# Tuning a minibinder against a peptidyl-prolyl isomerase

The target was a peptidyl-prolyl cis-trans isomerase from the Bacteroidota/Chlorobiota group.

Target sequence: MAQANTGDEVQVHYTGKLEDGTKFDESEEEPLSFTIGENRVIPGFEEAVTGMEPGDEKTVEVEPEQAYGEHREDMVMEMDHDQIPDEVEPEVGQQLQLRLENGQTVPVLITALGEDSVTIDANHPLAGRTLIFDIEVIDVAEGSGSPDGGGGGEGGNIVTP

Starting binder: SRRRYRYSRKFIIILRNIALQHLKNELITNPRISDKERERLTRDYMEVYDMAQRLIDEGAEEADLVFGLELPNQ

The two are predicted to dock like this:
Amino acid sequence: MAQANTGDEVQVHYTGKLEDGTKFDESEEEPLSFTIGENRVIPGFEEAVTGMEPGDEKTVEVEPEQAYGEHREDMVMEMDHDQIPDEVEPEVGQQLQLRLENGQTVPVLITALGEDSVTIDANHPLAGRTLIFDIEVIDVAEGSGSPDGGGGGEGGNIVTP
Amino acid sequence: SRRRYRYSRKFIIILRNIALQHLKNELITNPRISDKERERLTRDYMEVYDMAQRLIDEGAEEADLVFGLELPNQ
Repeated sequence: MAQANTGDEVQVHYTGKLEDGTKFDESEEEPLSFTIGENRVIPGFEEAVTGMEPGDEKTVEVEPEQAYGEHREDMVMEMDHDQIPDEVEPEVGQQLQLRLENGQTVPVLITALGEDSVTIDANHPLAGRTLIFDIEVIDVAEGSGSPDGGGGGEGGNIVTP
Repeated sequence: SRRRYRYSRKFIIILRNIALQHLKNELITNPRISDKERERLTRDYMEVYDMAQRLIDEGAEEADLVFGLELPNQ
């Protein structure tokens, strides 16, 4: 059985939970697919999958440093109430979009309501949280850069431009 | 809306940090986005980072910027 190594494409099923048991993510009918070593998943998840073989199952705890980082207070801001559009009725826990100068939007969360302001948190929702993953490796494909597809597909490509 | 608001240096630094976090977390560690979408988002967040860093480097204590809160897009 081939172990999952850097450069390999893996397919996994997983469930991600917070320490209190709240599920924050899981794979669907199709497994999640990614290549190890391309930083497509958080480091703790990638580290856990490395060395696993098809059929292996593992439960791991991933500390914030190997996940989405610590919660940063320098990502929390106060906005005056008059900077909030009238169509927004602020509530704690409400997700809004912060539109940036170039038109790009980022999600933010209202975490507090003051008399004249609201507190907006732009941290990743899982920042500062220890994450618990149940992982099952479904398949490991060697990182040749030539995935074998179905009969009519582009098989054998060494470079995918 | 397209309203300009006066934002402090603290906010400008936060804006830089937001852009950097998205470059690190959303773009690098998100297997559900395509390479093409990753390139587009990288460019957009780099623009925000560069703008904020220029203001910081110029010693701006405040700036008038077009930022705003809105409901999520449907």

Every structure and binding verdict here came from prediction, not measurement.

## 1. E47T

E47, in the binder's second helix, hydrogen-bonded to target N102. The predicted verdict on E47T was detrimental, so the starting design stayed. Threonine found no lasting contact with the target. The lost bond may have mattered in this setting, or threonine's branched side chain may have suited the helix poorly.

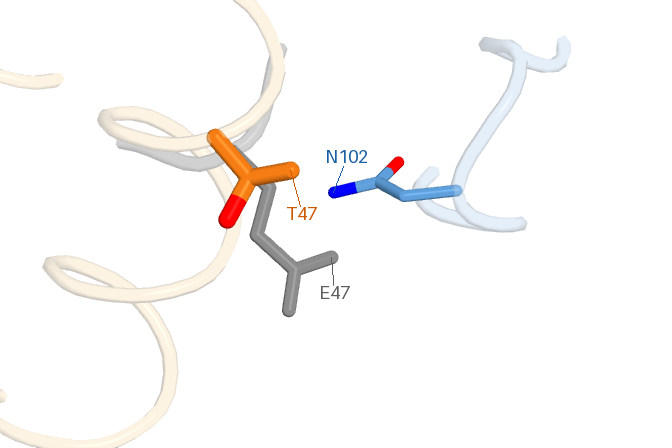
E47T beside target N102, with the old side chain gray, the new one orange and the target blue. In every panel, a dashed line is a polar contact in that particular model; a bond that most other predictions lack is treated as absent in the text.

## 2. E70R

On the binder's third strand, E70 paired its backbone with target Q97 and formed a salt bridge with target R99. With E70R, predicted binding stayed put, and the mutation was dropped. Arginine kept the backbone bond while placing a positive charge near R99, which suggested that strand pairing mattered more than charge here.

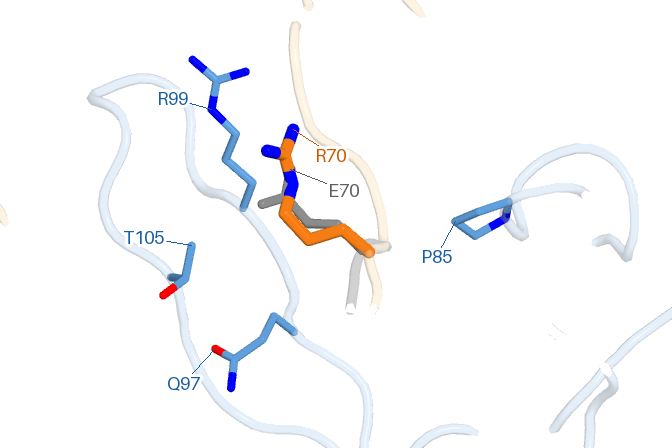
E70R with target P85, Q97, R99 and T105.

## 3. I14V

I14, in the binder's first helix, rested against target D74, M75 and M77. I14V seemed inconsequential for modelled binding and was not kept. Valine reached the same residues, so isoleucine's extra carbon was probably dispensable.

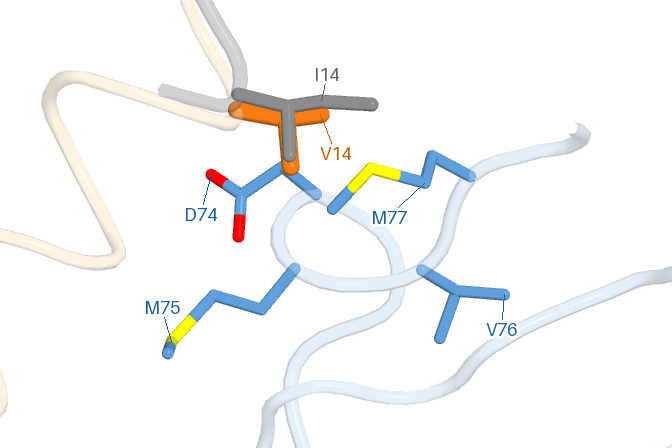
I14V against target D74 through M77.

## 4. F67I

F67, in the loop before the binder's third strand, lay against target L100 and E101. F67I was predicted to be strongly beneficial and became the best design so far.

Isoleucine touched target L98 and L100. Elsewhere, binder Y7 reached target M79, and binder Q21 gained a hydrogen bond to target R72. A compact, branched side chain probably fitted the two leucines better than a flat aromatic ring did.

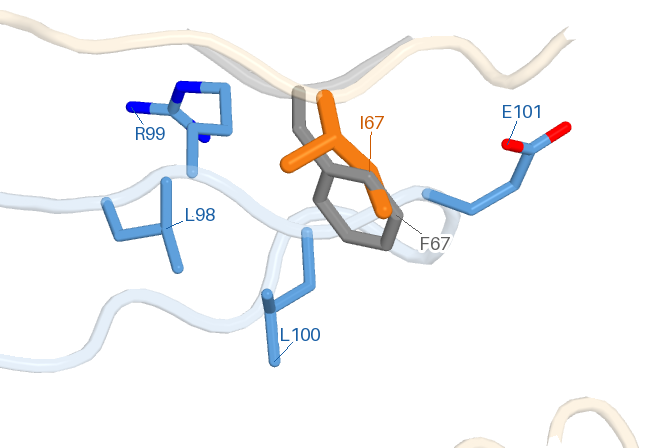
F67I beside target L98 through E101.

## 5. I67K

I67K replaced the binder's new isoleucine, which sat on target L98 and L100. Predicted binding fell sharply, and isoleucine stayed. Lysine lay along target R99 and E101 instead, with a backbone bond to R99. Those contacts apparently could not make up for abandoning the nonpolar leucine patch.

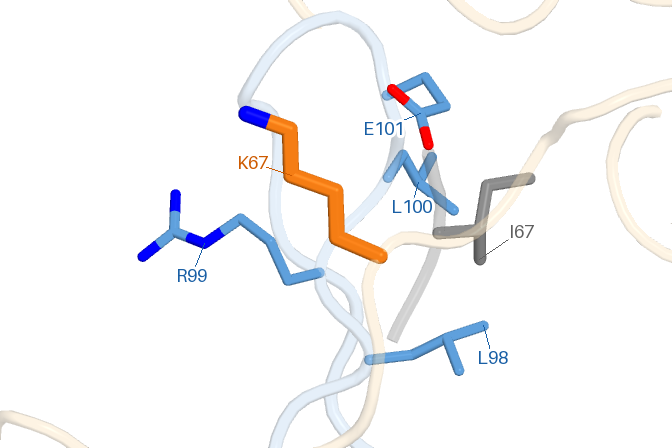
I67K beside target L98 through E101.

## 6. N17D and E47D

N17, in the binder's first helix, hydrogen-bonded to both the side chain and backbone of target D74, while binder E47 bonded to target N102. Placed in the best design so far, N17D and E47D seemed unfavorable to predicted binding, and both were dropped.

D17 formed a salt bridge with target R72 but sat near the negative D74, and binder Q21 lost its bond to R72. The shorter D47 only grazed N102. Charge repulsion or lost hydrogen bonds could have been responsible, and the two mutations' effects could not be separated.

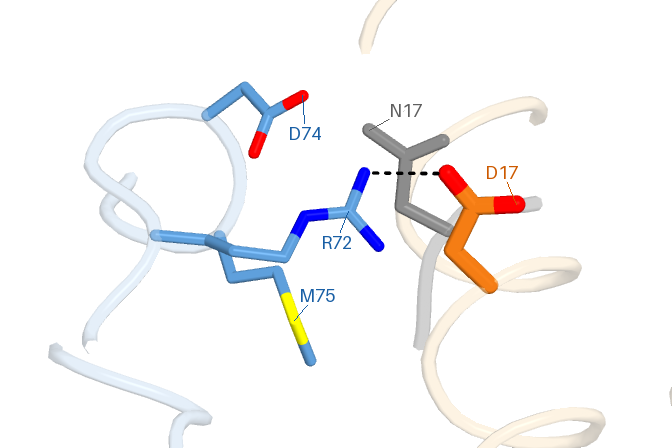
N17D with target R72, D74 and M75.

## 7. N17T and L65A

This design changed binder N17, the partner of target D74, along with L65, a second-strand residue that only brushed target E101. The computed verdict on N17T with L65A was strongly detrimental, and neither was kept.

T17 leaned on target M75 without bonding to D74, while A65 remained at the fringe. Losing asparagine's bonds was a plausible cause, but trimming the leucine might also have disturbed the binder's own fold.

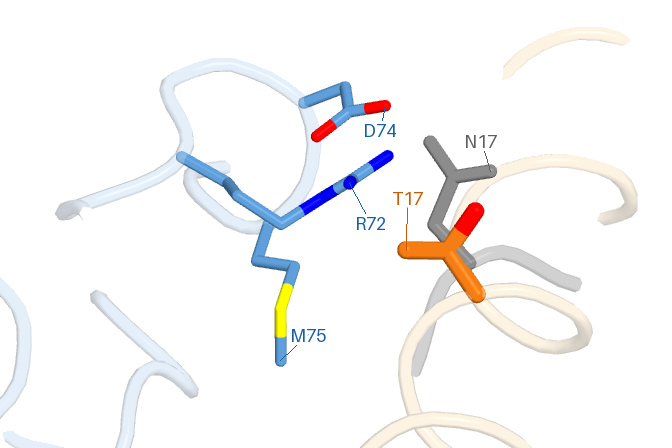
N17T with target R72, D74 and M75.

## 8. F11N and E47L

F11, in the binder's first helix, covered target M77 and M79, and binder E47 bonded to target N102. With F11N and E47L together, predicted binding held steady, and the pair was set aside.

N11 kept the M77 contact and bonded to the backbone of target E78, while L47 had no consistent partner. Either both mutations were tolerated, or a gain from one hid a loss from the other.

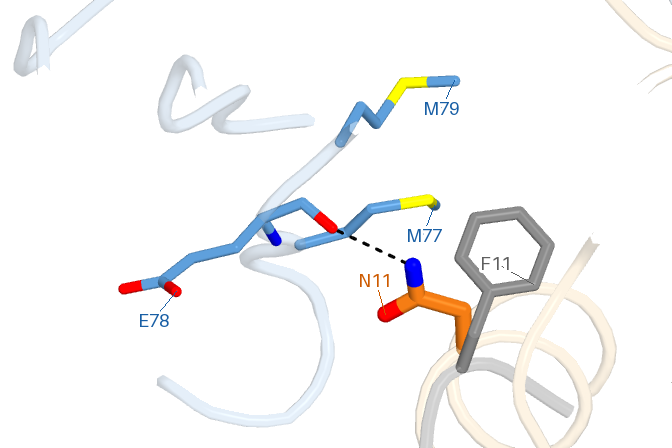
F11N beside target M77, E78 and M79.

## 9. Y7R and I18V

Y7, on the binder's first strand, touched target M79 and bonded to Q83. I18, in its first helix, nestled against target M75, V106 and A122. Y7R with I18V appeared unfavorable to modelled binding and was not carried forward.

R7 still bonded to Q83 but left M79, and V18 no longer reached A122. Thinner nonpolar packing at either site could have explained the decline.

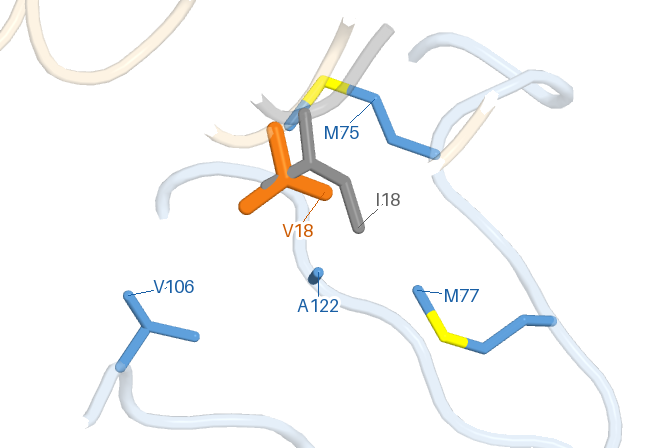
I18V among target M75, M77, V106 and A122.

## 10. F11Q

F11Q replaced the binder ring lying on target M77 and M79. The prediction rated it inconsequential, so phenylalanine stayed.

Glutamine held on to M77 and bonded to target Q83 and the backbone of target E78. Meanwhile, binder Y7 lost its bond to Q83, and binder N17 lost its bond to the side chain of target D74. The gains and losses may have cancelled.

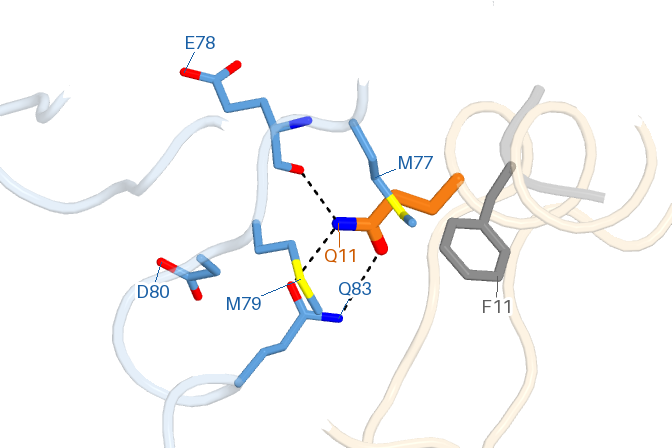
F11Q with target M77 through D80 and Q83.

## 11. R2N

R2, in the loop at the binder's N-terminus, leaned against target R99. Computed binding did not appreciably move with R2N, which was left out. Asparagine hardly reached R99, suggesting that the contact between two positive side chains had offered little net benefit.

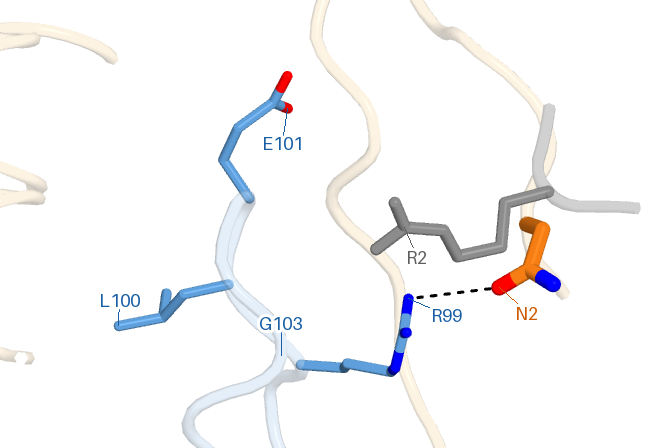
R2N near target R99, L100, E101 and G103.

## 12. N30W and Y45Q

N30, in the loop between the binder's helices, skimmed target R40 and T160. Y45, in its second helix, lay against target Q104 and V106 and bonded to Q104. N30W with Y45Q seemed highly unfavorable to predicted binding, and both were discarded.

W30 made a backbone bond with target N157, while Q45 managed only a faint contact with target T105. Losing tyrosine's broad packing surface was a likely contributor, although the bulky tryptophan could not be ruled out.

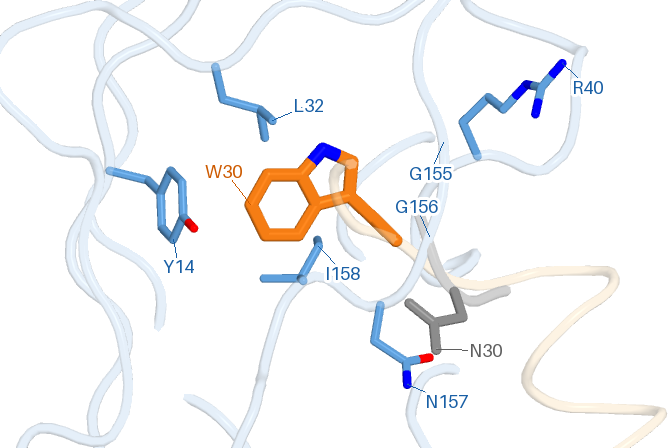
N30W with target Y14, L32, R40 and G155 through I158.

## 13. D44Y

D44, in the binder's second helix, touched target Q104 and bonded through its backbone to target N102. The predicted verdict on D44Y was detrimental, and aspartate stayed.

Tyrosine kept both contacts, so the immediate neighbors did not explain the result. The cost may have been indirect: binder Y45 lost its bond to Q104, and binder D35 lost its salt bridge to target R40.

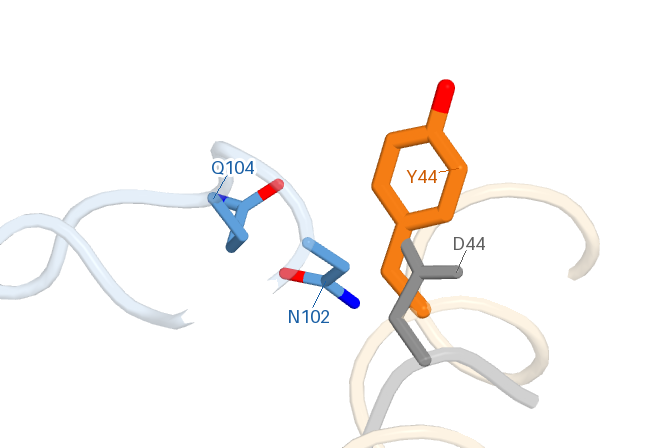
D44Y beside target N102 and Q104.

## 14. E26N

E26, in the binder's first helix, rested on target H124. With E26N, expected binding stayed level, and the mutation was not adopted. Asparagine made no persistent target contact, implying that this touch on H124 had contributed little.

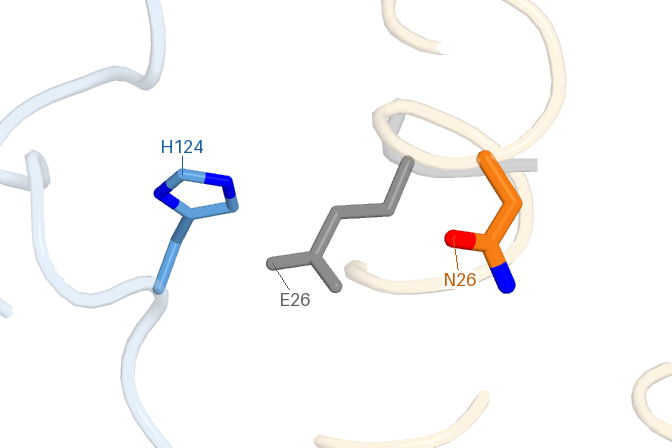
E26N near target H124.

## 15. L69Q

L69, on the binder's third strand, sat among target M79, L96 and L98. In the best design so far, L69Q looked very unfavorable to computed binding, and leucine was retained.

Glutamine touched target V88 and L96 but lost M79 and L98. Farther away, binder N17 lost its bonds to target D74. A polar amide probably suited this greasy patch so poorly that the wider interface shifted.

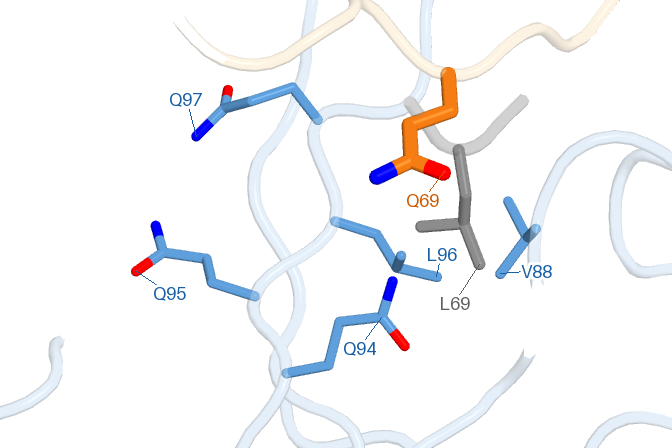
L69Q with target V88 and Q94 through Q97, the old binder overlaid on the new pose.

## 16. E70V

E70V removed the binder glutamate that paired backbones with target Q97 and formed a salt bridge with target R99. The modelled verdict was inconsequential, and glutamate stayed. Valine preserved the backbone bond and lay against both residues. As with E70R, the salt bridge appeared optional while the strands remained paired.

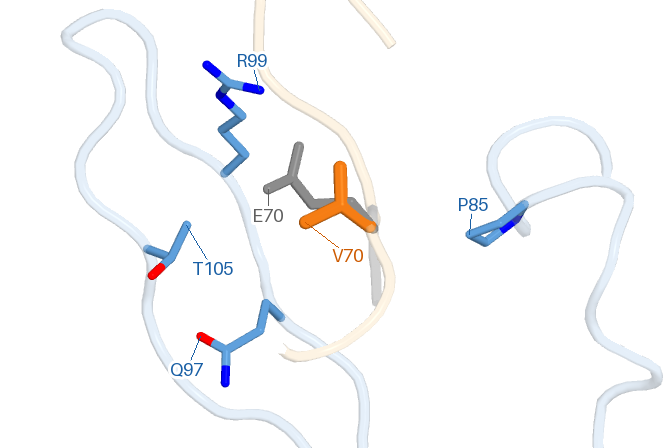
E70V with target P85, Q97, R99 and T105.

## 17. T29S and V66P

T29, at the end of the binder's first helix, lightly brushed target N39 through I42. V66, in the loop before its third strand, touched target E101 and bonded to it through the backbone. With T29S and V66P, predicted binding went up, making this the best design so far.

S29 just reached target Y68. P66 stayed against E101 without the hydrogen bonds, consistent with proline's lack of a backbone NH. Elsewhere, binder M51 met E101, and the backbone of binder I33 bonded to target R40. Proline may have steadied the loop carrying binder I67, but neither mutation was tested alone.

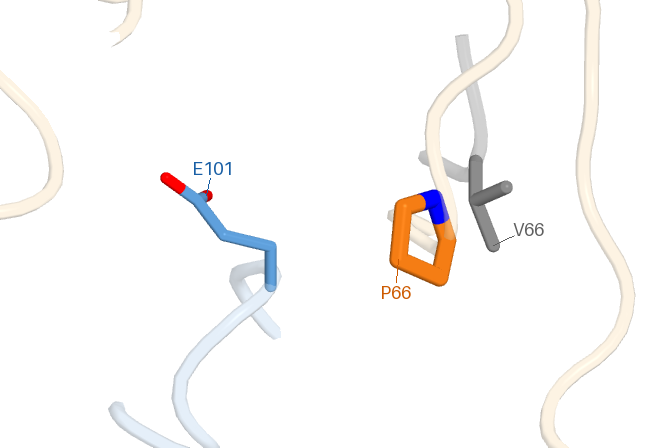
V66P beside target E101.

## 18. F11Q

F11Q was tried again, now alongside binder S29 and P66, where F11 touched target M77 but no longer M79. It seemed favorable to predicted binding and was kept.

Glutamine again touched M77 and bonded to target Q83 and the backbone of target E78, while binder I14 and L15 gained contacts with target V76 and M77, respectively. This time, binder N17 kept its bonds to target D74. The same mutation may have paid off here because less was given up for it.

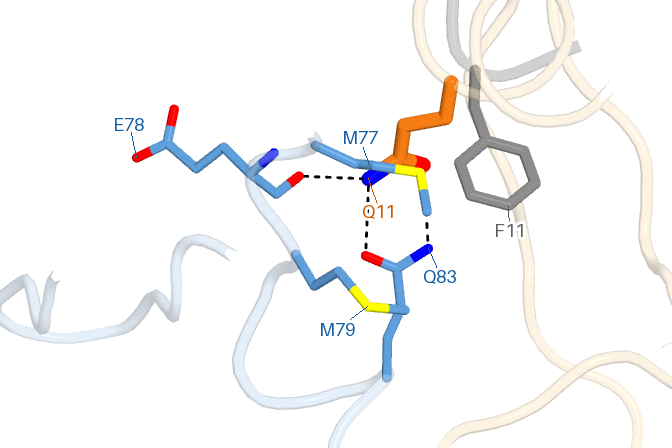
F11Q with target M77, E78, M79 and Q83.

## The best design overall

Design 18 ranked highest, carrying F11Q, T29S, V66P and F67I. Its interface was confidently modelled, and it was predicted to bind far better than the start.

Final binder: SRRRYRYSRKQIIILRNIALQHLKNELISNPRISDKERERLTRDYMEVYDMAQRLIDEGAEEADLPIGLELPNQ

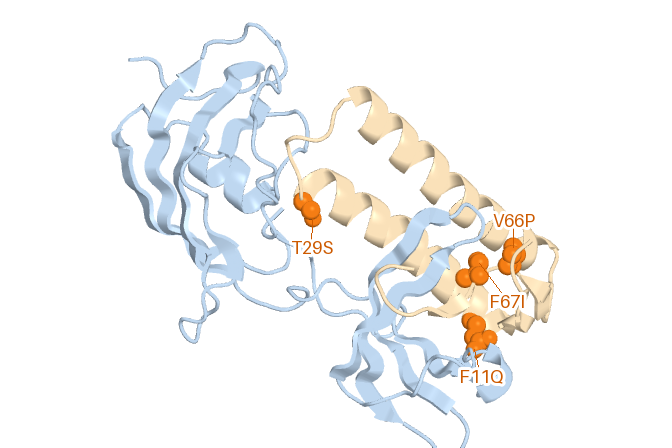
The final complex, with the target pale blue, the binder pale orange and side chains that differ from the start as orange spheres.

## What this target wants from a binder

The predictions most clearly favored aliphatic side chains on the target patch formed by M79, L96, L98 and L100. At binder position 67, isoleucine far outranked both phenylalanine and lysine, and at 69, leucine far outranked glutamine. Alongside them, binder G68 and E70 paired backbones with target R99 and Q97, and position 70 accepted glutamate, arginine or valine.

Along the binder's first helix, the predictions favored nonpolar residues at 14 and 18 against target M75, with valine sufficient at 14, and asparagine at 17 for target D74. Serine at 29 and proline at 66 were favored as a pair, and in their company so was a hydrogen-bonding glutamine at 11. The best design also retained Y7 against target M79, and D44, Y45 and E47 around target N102 and Q104. Support for binder Y7, N17, I18 and Y45 was less direct, because each was changed only alongside another mutation.

Above all, the predictions argued against polar or charged side chains at binder positions 67 and 69. They also disfavored tyrosine at 44 and threonine at 47.